User: The target is 2-hydroxy-3-keto-5-methylthiopentenyl-1-phosphate phosphatase from the Bacteroidota/Chlorobiota group: MIKIFIDFDGTITTQDVGDAMFISFGGDICNKYIQEYRAGNLTAVDCFNLECHACKGTLQADLDIFLDRQTINSTFTDFHRFCKEQEIPHFILSDGMDYYIKRILENNGITDIPFFTNHLEIVPLENEIEILFKPSFPFLDENCNRCACCKRNHMLARTADDDIIVYIGEGYSDRCPVRYADIVFAKDELLTYCQQENISFFEYRTFSDIKSRMQMLLSHKQSKKNNGLHKRRQAQLATRDVYLGG

The starting design is a 73-residue minibinder: MAESIKRWFRAEGPDFFSKSVLLLLFAARVFRDDDDPEDRADFLFQAERALQRYAGDPEKAAALAEAIEIVRS

A model of the two together, with the target as the first chain:
């Protein structure tokens, strides 16, 4: 069975909504937290907590207006329909926050795609006008500090050994899950990473590009047994079992 | 930068030192560079108490000792 896992920020949305939200309401200091996280000087959880603390005093109405201005790539809706028509299970995996992901999907009429991400609670301050961002991380891998929501664990928990894992992404948090995917669609930073790490990928600009490639791959799957597709994933799983610490 | 880490430190109290080694070292650098000597002194006081509490955890104790040295530099 083919199963498709899709990044949200900058992949489905036209920009990295999480970063844009934190910078808009927490200020330029959030750029410094992101840089420290990328440099290995903060965990993902630490970075989110610092960013959320920086956003203290945000007006909820301003947050909601900001999120309602966010847009998705217009070809995603057709791709989602294609996956449903083909009976292909597909999932959003995000190291973002459920508050904005749910809102943006609903604003675009998309209510039937499962997504897994971090939790953002909006807590009113005493003046009842300003809010506090309160994050929590129900999908944290205790043996890893590079992500707050472990995309790899979600992928592996939802796939059988003979399933074909398709991963679609663009950015930093997609580096880990692509090592366990059988088919990768990559652009931007993820494309560069795949080139550097000799990970096979298809370049894409739109979800129409992805749909066209998937139609070709579905045609070839019917004509051949693809026993070699899982070699990268099997090698990565074996290496992780040997190195029991994160 | 200093304001966000100070808010988190104040909100967590002693539990702040249960956080990651990376956060403790990051916080130490922020408090080292902070203009307010009272905030530095408070962080040092709490970090030294945490060093006693985590004496049985070699990795945490080493990180706390390093954090204290950073703030004092």
């Amino acid at each position: 069975m083919i199963k498709i896992f899709i990044d949200f920020d900058g992949t489905i949305t036209t920009q990295d909504v999480g970063d844009a939200m934190f910078i808009s309401f927490g200020g330029d200091i959030c750029n410094k937290y992101i840089q420290e996280y990328r440099a290995g000087n903060l965990t993902a959880v630490d970075c989110f907590n610092l960013e959320c603390h920086a956003c203290k005093g945000t007006l909820q109405a301003d947050l909601d207006i900001f999120l309602d201005r966010q847009t998705i790539n217009s070809t995603f809706t057709d791709f989602h329909r294609f996956c449903k028509e083909q009976e292909i299970p597909h999932f959003i995996l995000s190291d973002g926050m459920d508050y904005y992901i749910k809102r943006i999907l609903e604003n675009n009429g998309i209510t039937d795609i499962p997504f897994f991400t971090n939790h953002l609670e909006i807590v009113p301050l005493e003046n009842e006008i300003e809010i506090l961002f309160k994050p929590s991380f129900p999908f944290l891998d205790e043996n890893c500090n590079r992500c707050a929501c472990c995309k790899r664990n979600h992928m592996l928990a939802r796939t059988a050994d003979d399933d074909i894992i398709v991963y679609i992404g663009e950015g930093y948090s997609d580096r880990c899950p692509v090592r366990y995917a059988d088919i990768v669609f990559a652009k931007d930073e993820l494309l560069t990473y795949c080139q550097q790490e000799n990970i096979s990928f298809f370049e894409y600009r739109t979800f129409s590009d992805i749909k066209s490639r998937m139609q070709m791959l579905l045609s070839h799957k019917q004509s051949k047994k693809n026993n070699g597709l899982h070699k990268r994933r099997q090698a990565q799983l074996a290496t992780r079992d040997v190195y029991l610490g994160g | 930068m200093a304001e966000s880490i100070k808010r988190w430190f104040r909100a967590e109290g002693p539990d702040f030192f249960s956080k990651s080694v990376l956060l403790l070292l990051f916080a130490a650098r922020v408090f080292r560079d902070d203009d307010d000597p009272e905030d530095r002194a408070d962080f040092l006081f709490q970090a030294e108490r945490a060093l006693q509490r985590y004496a049985g955890d070699p990795e945490k104790a080493a990180a706390l000792a390093e954090a204290i040295e950073i703030v004092r530099s």

How does it sit on the target?

Advisor: Binder Met1 rests on target Ile29 and Lys32. In the binder's first helix, Ser4, Ile5, Arg7 and Trp8 cover a patch including target Tyr33, Leu50 and His53. Binder Ser20 hydrogen-bonds to target Asp46, and the third helix sets Leu22, Leu23 and Phe26 against the surface around target Leu42. All structures and binding effects here are computed predictions, not measurements.

User: Is binding impaired by Ala2Asp?

Advisor: Not at all; it is predicted to be greatly enhanced. Ala2, in the binder's opening loop, has no stable contact, whereas aspartate lies against target Ile29 and Tyr33 and hydrogen-bonds to the tyrosine, which probably anchors the loop. Binder Met1 loses its contacts, while Ser4 and Phe26 gain some. This mutant becomes the parent, the base for further mutations.

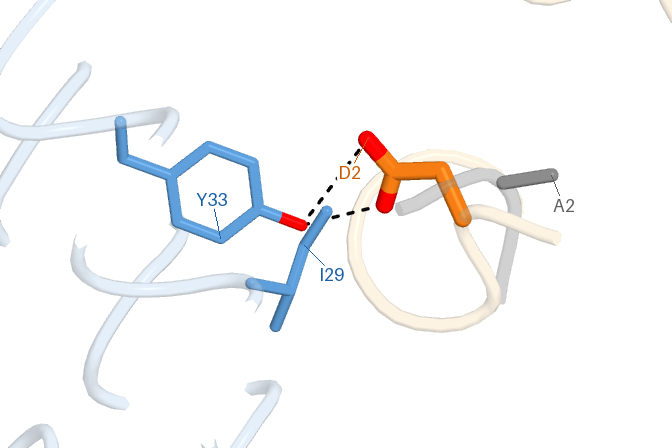
Ala2Asp beside target Ile29 and Tyr33, with the old side chain gray, the new one orange and target residues blue. In every panel, a dashed line is a polar contact in that particular model; some don't hold up in repeat predictions, and the text doesn't count them.

User: Does Leu23Tyr weaken or strengthen the grip?

Advisor: It weakens the predicted grip sharply. Leu23, in the binder's third helix, leans on target Asp46; with tyrosine, the binder has no reliable placement. The large, polar-tipped ring may fit poorly.

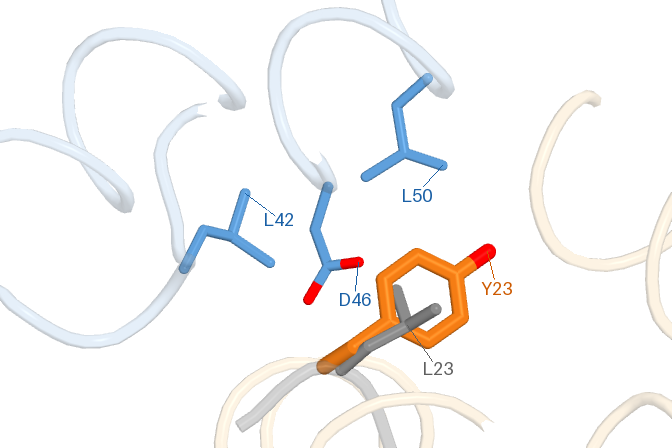
Leu23Tyr with target Leu42, Asp46 and Leu50.

User: Does Leu23Arg leave binding unchanged?

Advisor: No, computed binding goes far down. Arginine could in principle pair with target Asp46, which the leucine touches, but no dependable complex emerges. An opposite charge nearby is apparently not enough.

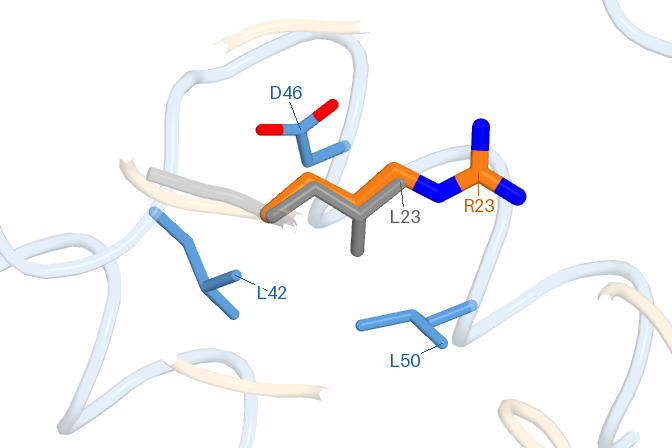
Leu23Arg overlaid on the parent's pose, with target Leu42, Asp46 and Leu50.

User: What would you expect Leu22Thr to do to binding?

Advisor: Probably weaken it a great deal. In the binder's third helix, Leu22 touches target Asn41 and Leu42. The shorter threonine keeps target Leu42 but trades Asn41 for Thr43, and binder Ser4 loses several contacts, suggesting a shift in how the binder sits.

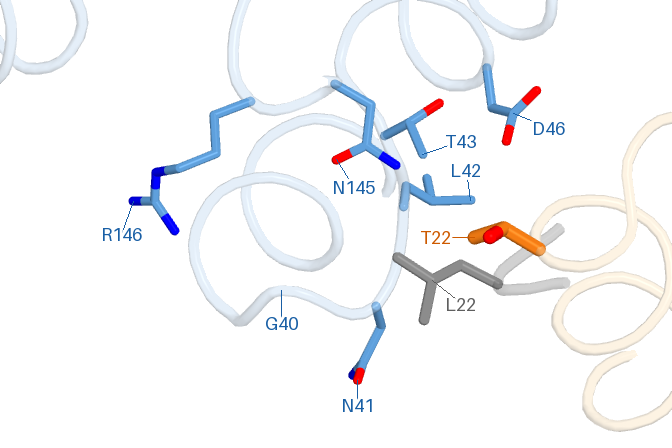
Leu22Thr with target residues including Asn41, Leu42 and Thr43.

User: With Leu23Phe, would the binder hold on more firmly?

Advisor: No, less firmly, by prediction. The ring keeps target Asp46 and reaches Leu50, and binder Arg29 gains a salt bridge to target Glu36. However, binder Ser4 loses contacts with target Tyr33, Leu50 and His53, so the added bulk may unsettle the first helix.

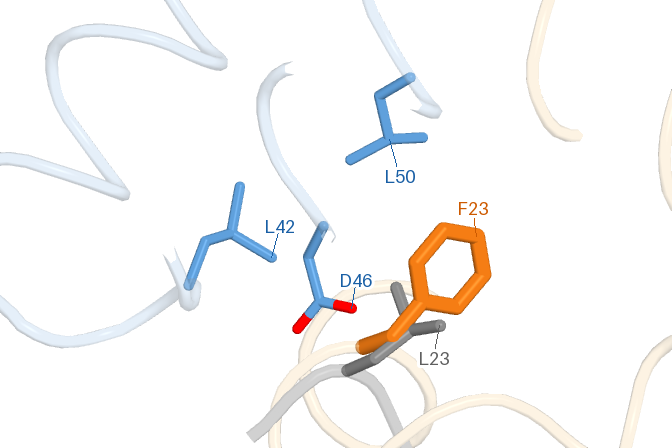
Leu23Phe with target Leu42, Asp46 and Leu50.

User: If we introduce Ser4Val, should the binder improve?

Advisor: Yes, improvement is expected. In the binder's first helix, valine keeps serine's packing against target Tyr33, His53 and Ala54 but gives up hydrogen bonds to the backbone of target Leu50 and Ala54. Binder Trp8 gains a hydrogen bond to target His53 and leaves Asp46, while binder Arg7 loses its contacts. A nonpolar side chain may suit this patch better than a hydroxyl. The parent now carries Ala2Asp+Ser4Val.

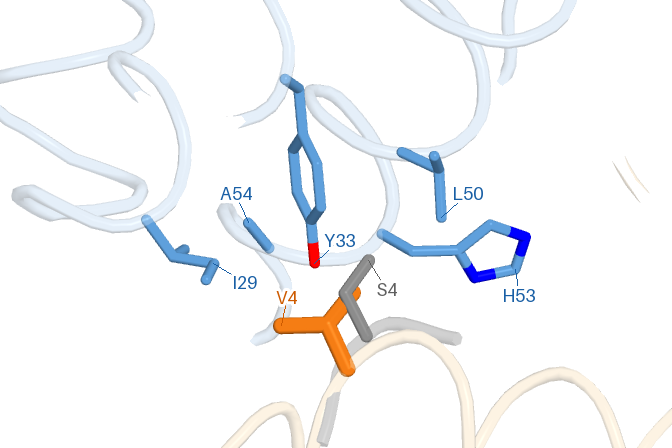
Ser4Val with target Ile29, Tyr33, Leu50, His53 and Ala54.

User: Is binding impaired by Phe26Leu?

Advisor: Yes, predicted binding is badly impaired. From the binder's third helix, Phe26 spans target Lys32, Tyr33, Glu36, Leu42 and Leu50. Leucine reaches only Leu42 of these, so the breadth of the ring seems to matter beyond its being hydrophobic.

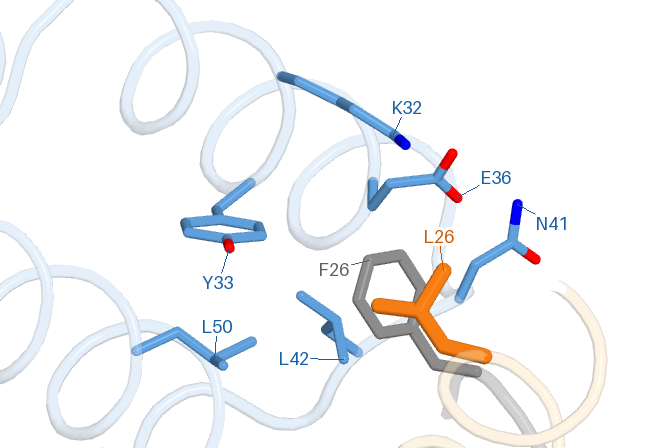
Phe26Leu with target Lys32, Tyr33, Glu36, Asn41, Leu42 and Leu50.

User: Does Asp2Ile weaken or strengthen the grip?

Advisor: It greatly weakens the modelled grip. Isoleucine cannot form aspartate's hydrogen bond to target Tyr33 and finds no lasting contact of its own. Binder Val4 also slips from target Tyr33 and picks up Leu50.

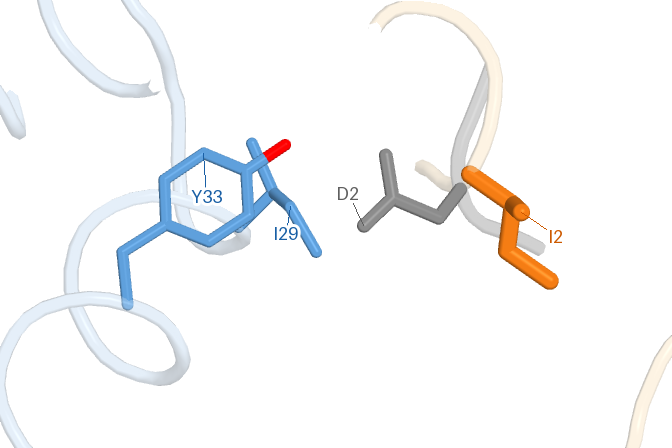
Asp2Ile with target Ile29 and Tyr33.

User: Does Asp2Arg leave binding unchanged?

Advisor: No, predicted binding falls steeply, and the binder's position becomes uncertain. A short hydrogen-bond acceptor beside target Tyr33 gives way to a long, positive side chain, which nearby target Lys32 may also repel.

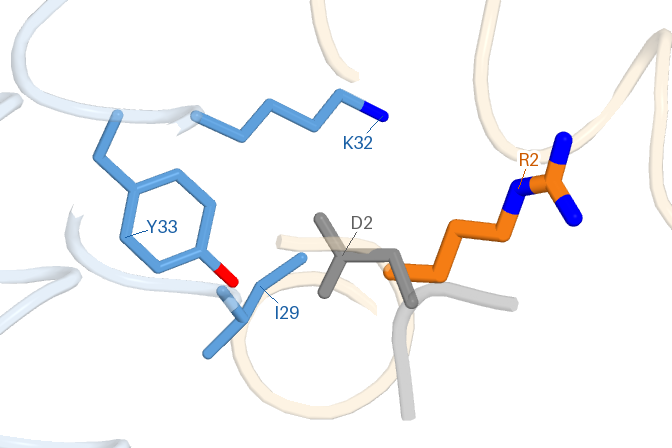
Asp2Arg overlaid on the parent's pose, with target Ile29, Lys32 and Tyr33.

User: What should Leu23Asn do to binding, if anything?

Advisor: It is expected to weaken it severely. Leucine's contact with target Asp46 gives way to an unresolved complex. Asparagine is near leucine in size but polar, which suggests that nonpolar character matters here as well as fit.

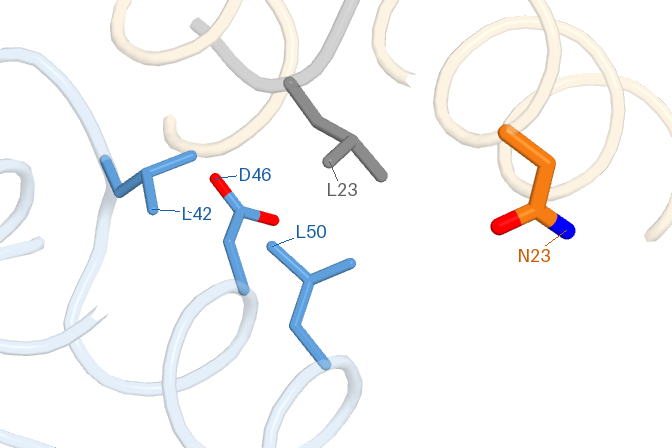
Leu23Asn overlaid on the parent's pose, with target Leu42, Asp46 and Leu50.

User: Would Leu22Thr give a firmer hold now that the parent has Val4?

Advisor: No, the predicted hold is again far weaker. In this parent, leucine covers target Asn41, Leu42 and Thr43. Threonine drops Asn41, and binder Phe26 loses target Lys32. That Asn41 contact disappears in both backgrounds, so leucine's reach probably counts.

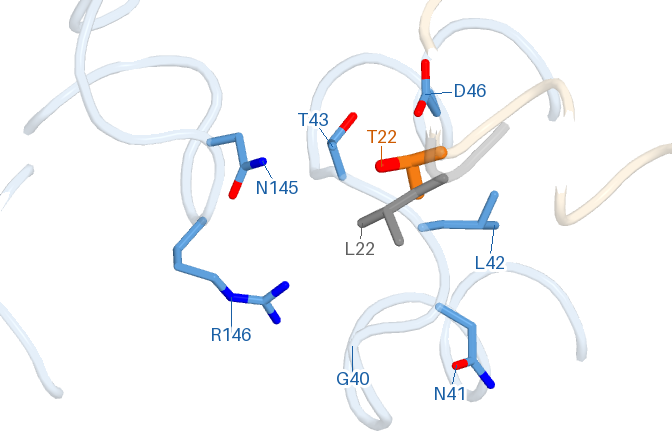
Leu22Thr with target residues including Asn41, Leu42 and Thr43.

User: If we introduce Asp2Leu, should we expect improvement?

Advisor: No, expect a large decline, with no trustworthy binding arrangement. Leucine might seem a natural partner for target Ile29, but like isoleucine it cannot replace the hydrogen bond to target Tyr33.

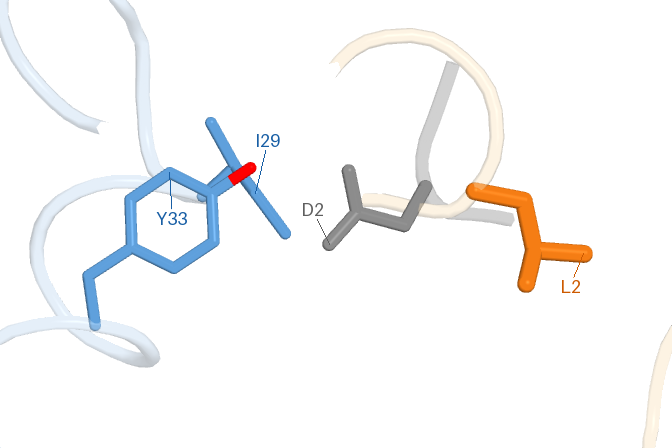
Asp2Leu with target Ile29 and Tyr33.

User: Is binding impaired by Trp8Val?

Advisor: Yes, heavily, in the prediction. Trp8, in the binder's first helix, lies across target Asn49, Leu50 and His53 and hydrogen-bonds to the histidine. With valine the binder has no clear placement, plausibly because so small a side chain supplies neither the broad surface nor the donor.

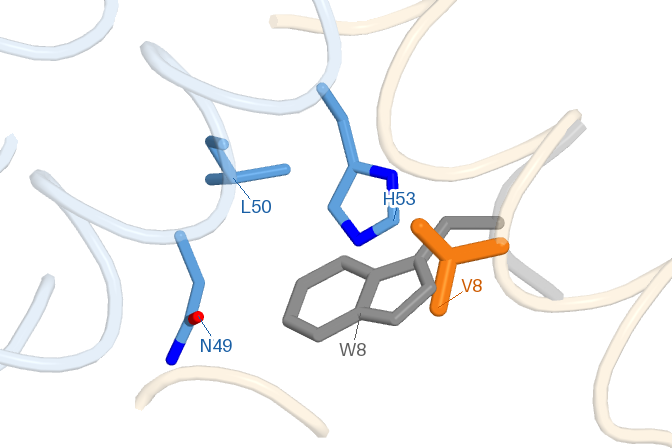
Trp8Val overlaid on the parent's pose, with target Asn49, Leu50 and His53.

User: Does Leu23Lys weaken or strengthen the grip?

Advisor: It weakens the computed grip drastically. As with arginine, no convincing complex appears. Leucine's packing against target Asp46 seems worth more than a possible salt bridge.

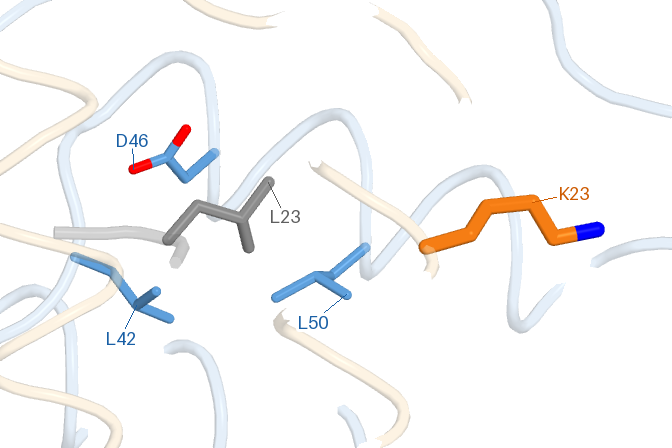
Leu23Lys overlaid on the parent's pose, with target Leu42, Asp46 and Leu50.

User: Does Asp2Met leave binding unchanged?

Advisor: No, predicted binding drops a long way, and the docking is uncertain. Methionine's flexibility apparently cannot make up for losing aspartate's polar link to target Tyr33.

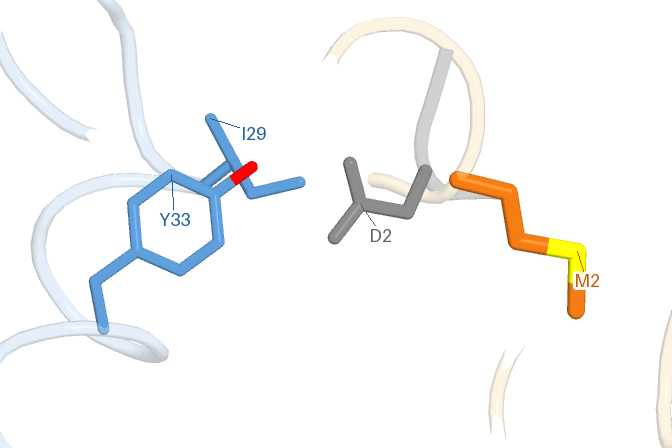
Asp2Met with target Ile29 and Tyr33.

User: What would you expect Ile5Leu to do to binding?

Advisor: Strengthen it, according to the prediction. Both side chains reach from the binder's first helix to target Leu50, so the contacts do not explain the gain. Leucine generally suits helices better than isoleucine, which might contribute. The mutation is kept.

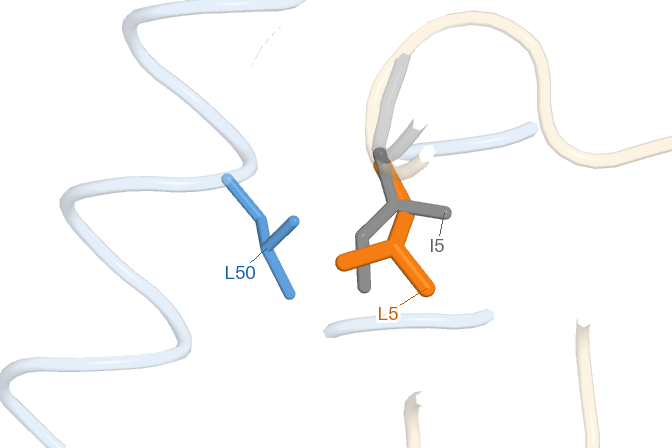
Ile5Leu with target Leu50.

User: Which design ranks highest overall?

Advisor: Ala2Asp+Ser4Val+Ile5Leu, which has a confidently modelled interface and is predicted to bind far better than the start: MDEVLKRWFRAEGPDFFSKSVLLLLFAARVFRDDDDPEDRADFLFQAERALQRYAGDPEKAAALAEAIEIVRS

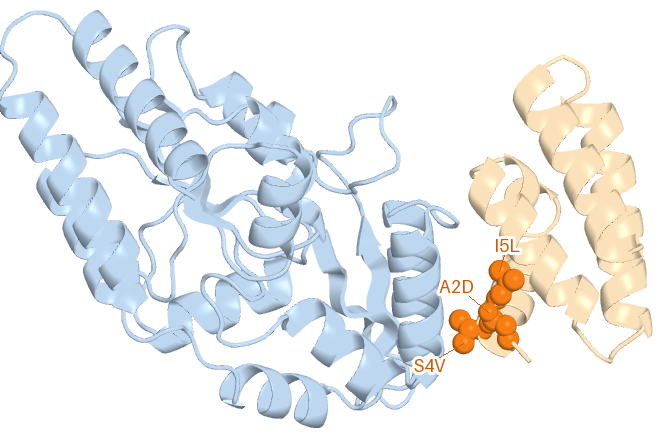
The whole final complex, target pale blue and binder pale orange, with side chains that differ from the start as orange spheres.

User: What does this target want from a binder?

Advisor: The predictions favor aspartate at binder position 2, hydrogen-bonded to target Tyr33, followed by a nonpolar helix face: compact valine at 4, leucine at 5 against target Leu50, and tryptophan at 8 across target Asn49, Leu50 and His53. In the third helix, they favor leucine at 22 to reach target Asn41, leucine at 23 against target Asp46, and a broad phenylalanine ring at 26. Binder Ser20 also hydrogen-bonds to target Asp46, though no mutant tests it.

They disfavor hydrophobic or positive residues at binder position 2, smaller side chains at 8, 22 and 26, and aromatic, polar or positive replacements at 23, despite the target's acidic residue beside it.